# Nanobody substitutions against a Duganella ACT domain-containing protein

The target is an ACT domain-containing protein from Duganella: MKPTEKSYRFCLEPDAPIATLEQVLAIVRRLDLDLQALRTTATPGGVEVLLRLASMEPEPLTLCRMRLHNLVGVLPIRESQV

The starting nanobody, numbered sequentially along its chain: QVQLAESGGGLVQPGGSLRLSCSASGGTSGIYLMGWYRQAPGKQRELVASILISPSGKTNYADSVKGRFTISRDNVEKRVYLEMNNLKPEDTAVYYCNARRVGTEYWGQGTQVTVSS

All structures and effects on binding here are computed, not measured.

## The CDRs and the target's E48

How does the starting nanobody respond to Y32I/G103A?

The mutant is far less likely to bind, by the model, and has no reliable pose. In the parent, Y32 of CDR1 lies against the target's C11, G45, E48 and L75 and hydrogen-bonds to T43 and E48, while G103 of CDR3 bonds to E48 through its backbone. Isoleucine lacks tyrosine's ring and hydroxyl, though either substitution could be responsible.

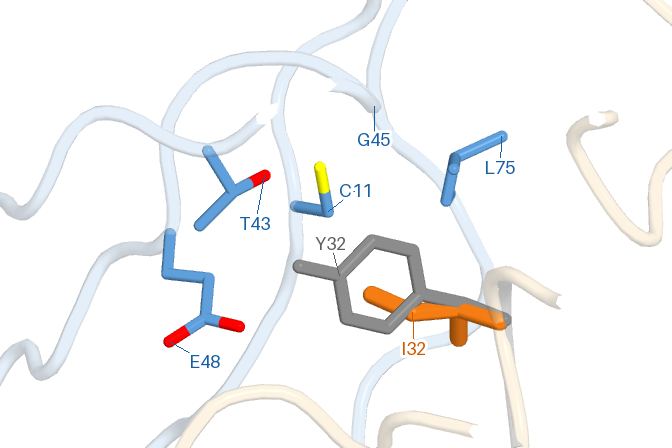
Y32I on the parent's pose near target T43 and E48, with the old side chain gray, the new one orange and target residues blue. Dashes in these pictures mark polar contacts in a single prediction; some don't hold up in repeat predictions, and the text doesn't count them.

What does L52K/G103N do?

It is predicted to be strongly deleterious, leaving no dependable complex. L52 in CDR2 rests against the target's E13 and G45. Lysine might seem a match for that glutamate, but it adds charge at a packing position, and asparagine may restrict the backbone at 103.

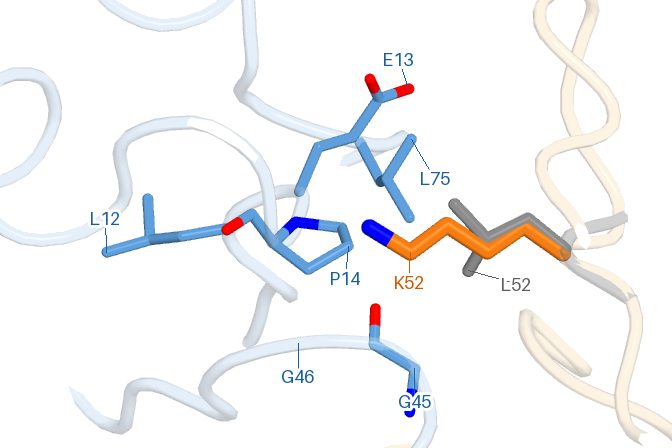
L52K on the parent's pose, beside target E13 and G45.

And S54P/R100Y?

The calculation heavily disfavors it and settles on no pose. S54 in CDR2 only grazes the target's E13 and L75, but R100 in CDR3 contacts T43 and forms a salt bridge with E48. Tyrosine cannot supply that charge, and proline may also distort CDR2.

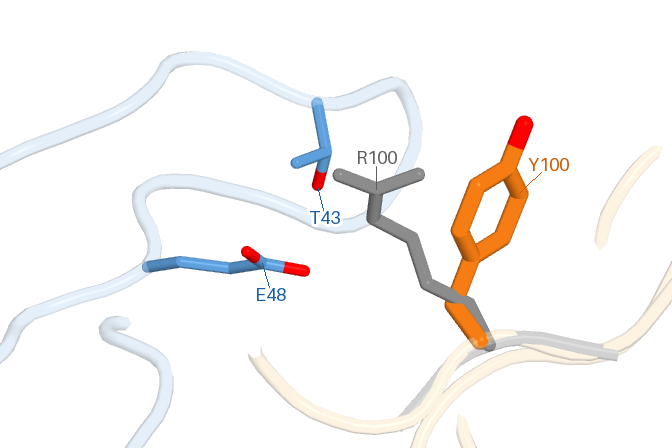
R100Y on the parent's pose, with target T43 and E48.

What comes of G30D/V102W?

The modelled interface improves, and this mutant becomes the parent. In CDR1, G30 had no consistent partner, whereas D30 forms a salt bridge with the target's R78. In CDR3, W102 keeps valine's contacts with R9, F10 and E48, reaches V49 and L50, and hydrogen-bonds to the V49 backbone. A broad ring with an NH donor plausibly suits these strands, but either substitution could account for the gain.

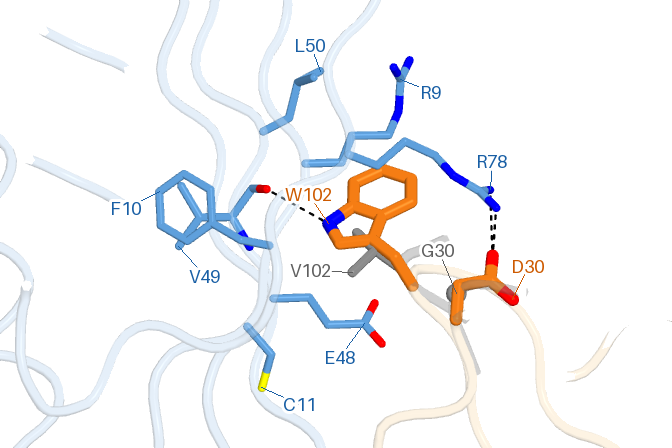
G30D/V102W with target R9, F10, V49, L50 and R78.

## CDR2 and the neighboring loops

How does L52I/G103M fare?

It is expected to hurt, so the parent stays. The binder's L52 now touches the target's E13 and P14; isoleucine keeps P14 but exchanges E13 for G45 and L75. M103 retains the backbone bond to E48, which therefore does not require glycine. These contacts do not clearly explain the decline.

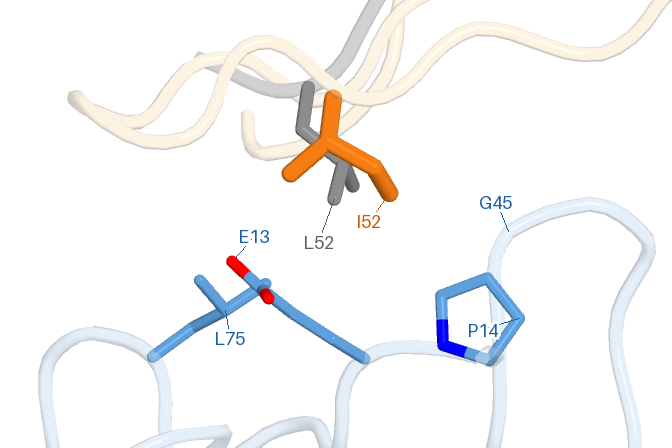
L52I among target E13, P14, G45 and L75.

What about L33M/S54R?

The modelled interface deteriorates sharply, with no trustworthy pose. L33 in CDR1 covers the target's P44 and G45, and in this parent S54 hydrogen-bonds to E13. Arginine complements that glutamate's charge but may be too long for serine's place, while methionine may pack more loosely than leucine.

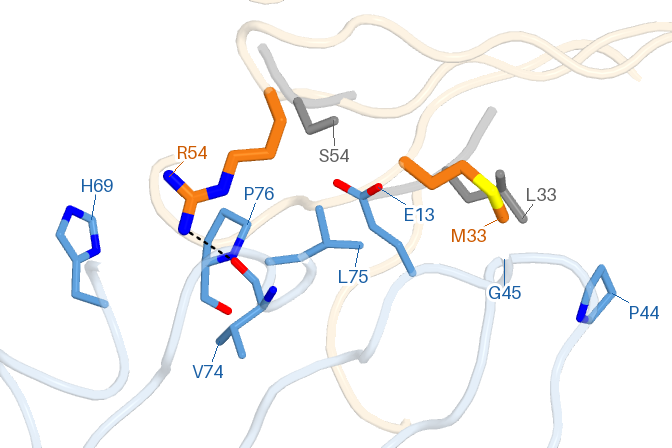
L33M/S54R with target E13, P44 and G45.

What happens with Y32H/S54D?

This pair is predicted to be highly deleterious, and its placement is uncertain. Histidine is aromatic but shorter than tyrosine, so it may miss the bonds to the target's T43 and E48. Aspartate puts a negative charge where the binder's S54 bonded to the acidic E13.

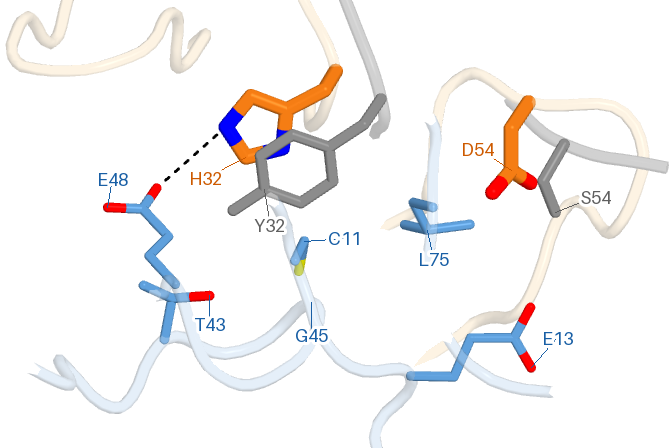
Y32H/S54D with target E13, T43 and E48.

## The target's strands and adjoining loops

Where does Y32L/G103R lead?

By the model, binding becomes much less likely, and no convincing complex emerges. Leucine could offer nonpolar contact to the target's C11 and L75, but no side-chain hydrogen bonds to T43 or E48. Arginine at 103 may crowd CDR3, despite the opposite charge on E48.

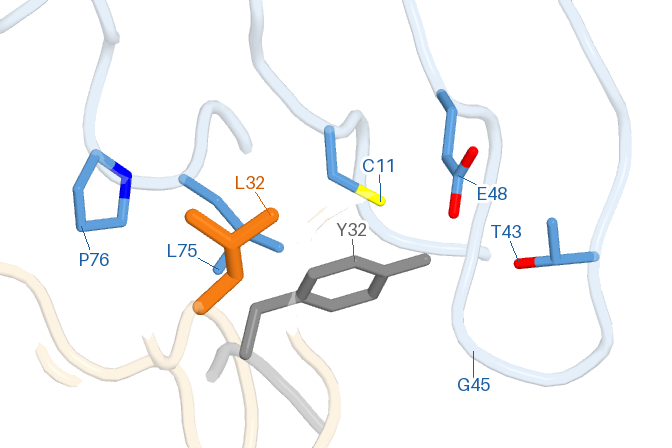
Y32L near target C11, T43, E48 and L75.

How does the model treat W102M/G103K?

It strongly disfavors the mutant and cannot place it reliably. Methionine lacks the flat ring that W102 spreads over the target's strands, as well as its side-chain donor. Lysine adds bulk at 103, so the two effects cannot be separated.

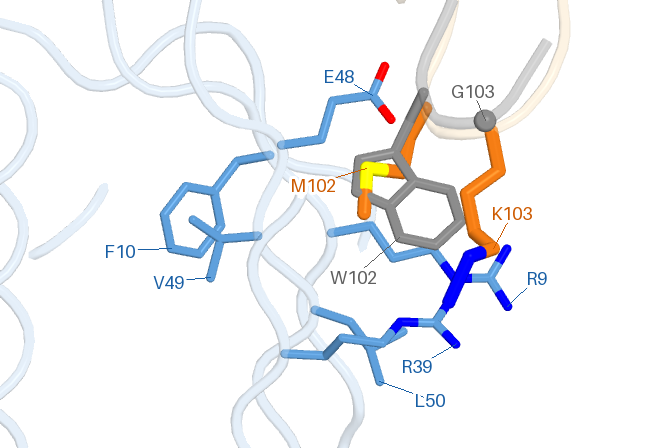
W102M/G103K with target R9, F10, E48, V49 and L50.

What is the effect of S56G/W102Q?

It is expected to hurt badly, with no settled pose. Glycine removes the CDR2 hydroxyl that bonds to the target's E13. Glutamine can donate a hydrogen bond, as tryptophan does, but offers much less surface to F10, V49 and L50.

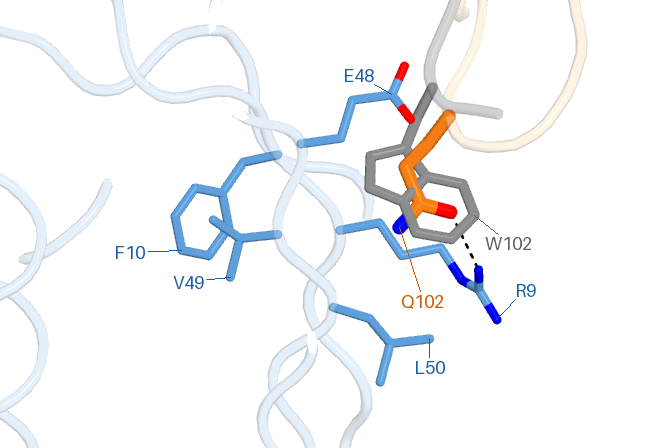
W102Q beside target F10, V49 and L50.

What follows from Y32F/S54I?

The modelled interface deteriorates severely and loses its defined pose. Each substitution removes a hydroxyl: Y32 bonded to the target's T43 and E48, and S54 to E13. Phenylalanine preserves the ring, which suggests that at least one of these polar groups matters.

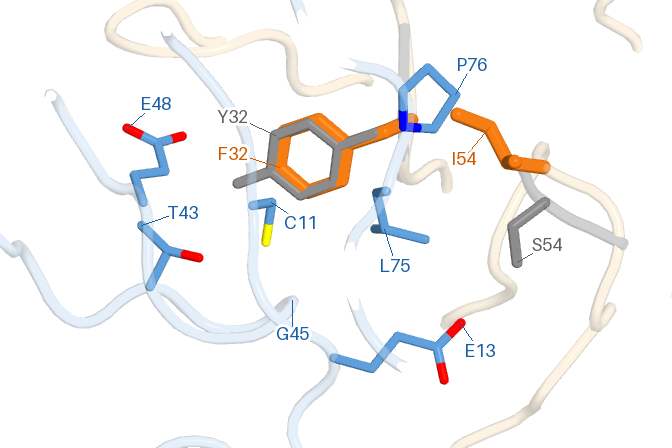
Y32F/S54I on the parent's pose, with target E13, T43 and E48.

## The target's E13–D15 and P44–G45 loops

How does L33G/L52M compare with the parent?

It is less likely to bind, by the model. Without a side chain, binder position 33 loses its hold on the target's P44 and G45. M52 touches G45 and L75 in place of leucine's E13 and P14. Uncovering P44 is a plausible cost, though methionine may contribute.

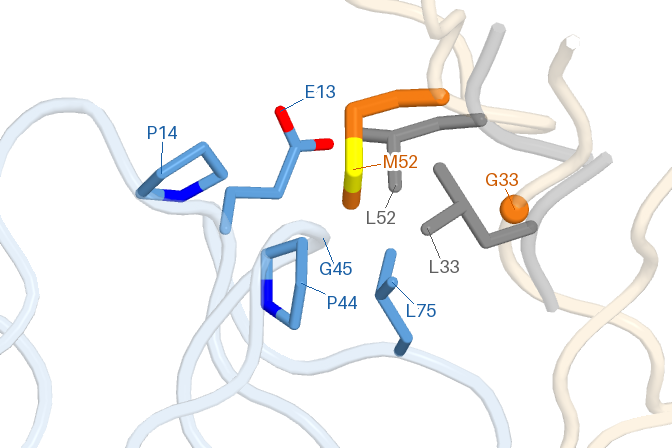
L33G/L52M with target P14, P44, G45 and L75.

What does S56R/K58L do?

The pair is predicted to be beneficial and is carried forward. In CDR2, S56 made a hydrogen bond to the target's E13; R56 lies along E13 and forms salt bridges with both E13 and D15. L58 gives up lysine's salt bridge to D15 but still touches it and adds P14. The substitutions seem complementary, with arginine serving both acids and leucine covering the proline.

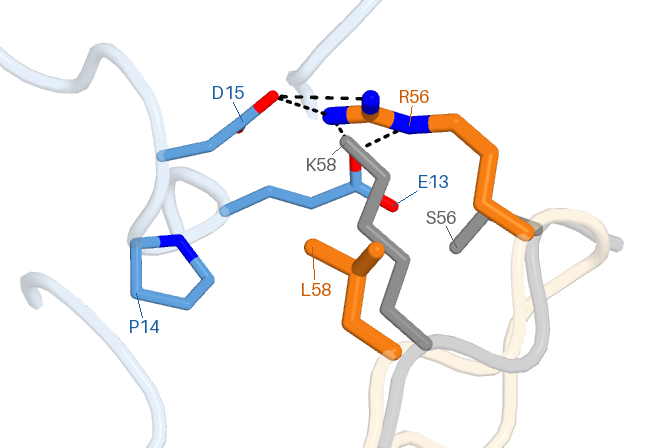
S56R/K58L with target E13, P14 and D15.

And S54W/R56Y?

The calculation disfavors it by a wide margin, yielding no credible pose. Tyrosine cannot reproduce the salt bridges from R56 to the target's E13 and D15. Tryptophan brings a bulky ring to the place where the small S54 bonded to E13.

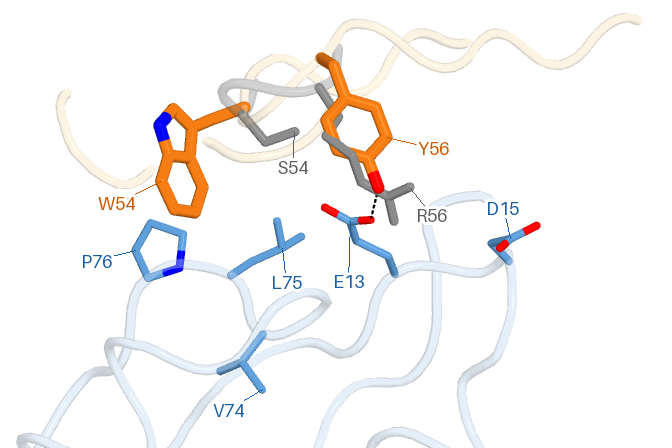
S54W/R56Y near target E13 and D15.

How does R56L/W102Y turn out?

It is expected to hurt greatly, and the pose is unresolved. Leucine leaves the target's E13 and D15 without their positive partner. Tyrosine keeps position 102 aromatic, but its smaller ring and differently placed donor may not reproduce tryptophan's bond to the V49 backbone.

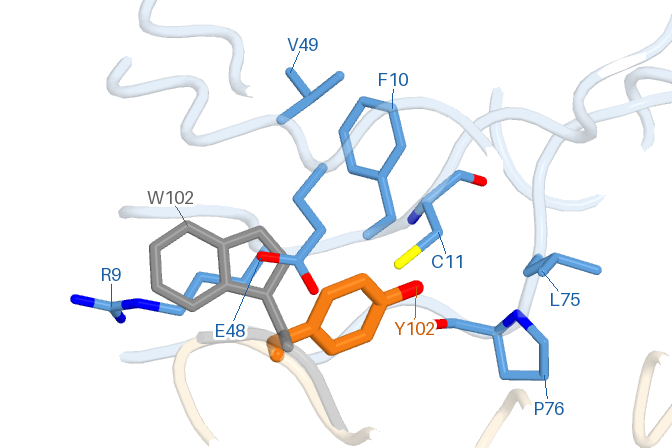
W102Y on the parent's pose, beside target F10, E48 and V49.

What comes of L33F/L52M?

The modelled interface improves greatly, making this mutant the parent. F33 meets the target's P44 and G45, as leucine did, and M52 keeps P14 and G45 while losing E13. Elsewhere, the binder's W102 gains a hydrogen bond to the F10 backbone.

The contacts change little for so large a gain, though an aromatic ring may fit well against proline. M52 also appeared with G33 in a disfavored mutant, which hints that bulk at 33 matters, but the parents differed and neither substitution was tested alone.

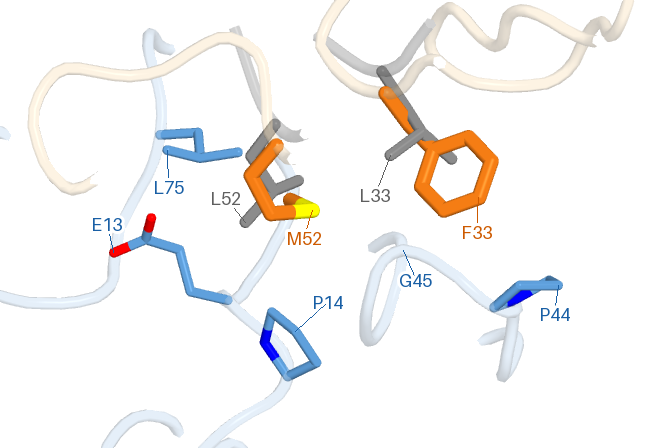
L33F/L52M with target E13, P14, P44 and G45.

What happens with R56S/W102V?

Restoring these two starting residues is predicted to be very deleterious, and no reliable pose remains. Serine cannot form salt bridges with the target's E13 and D15. Valine lacks tryptophan's reach and the side-chain donor for bonding to the backbone at F10 and V49.

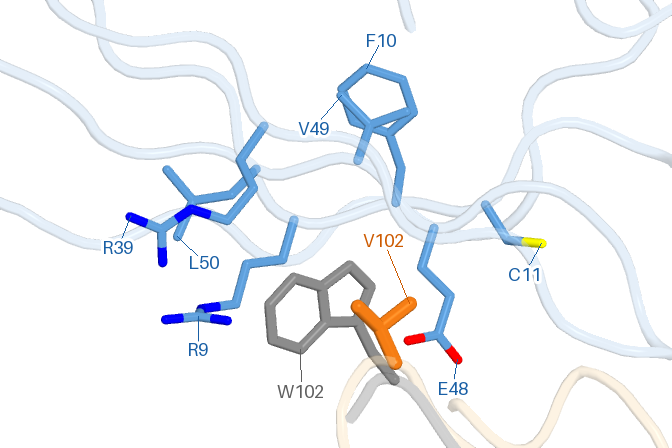
W102V with target F10, V49 and L50.

## The whole interface

The best design carries G30D/L33F/L52M/S56R/K58L/V102W. It has a confidently predicted interface and is far more likely to bind than the starting nanobody, by the model.

Its sequence is: QVQLAESGGGLVQPGGSLRLSCSASGGTSDIYFMGWYRQAPGKQRELVASIMISPRGLTNYADSVKGRFTISRDNVEKRVYLEMNNLKPEDTAVYYCNARRWGTEYWGQGTQVTVSS

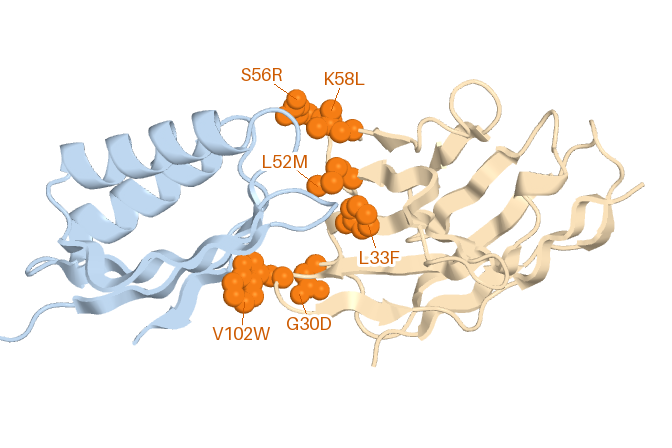
The final complex, with the target pale blue, the binder pale orange and side chains that differ from the start as orange spheres.

Because substitutions came in pairs, preferences at single positions are inferences. Against the target's strands, the predictions favor tryptophan at binder position 102, covering R9, F10 and E48–L50 and bonding to the backbone. The target's E48 is best served by tyrosine at 32, arginine at 100 and the backbone of glycine at 103. D30 is retained, although its salt bridge to R78 is not among the final contacts.

At the target's acidic E13 and D15, the predictions favor a small hydroxyl at binder position 54 and arginine at 56. Around P14, P44 and G45 they favor nonpolar side chains: phenylalanine at 33, methionine at 52 and leucine at 58.

They argue against replacing the binder's Y32, S54, R100 or G103, shrinking W102, removing the charge of R56, putting lysine at 52 or leaving 33 without a side chain. Every mutant containing one of these changes was disfavored by the calculation.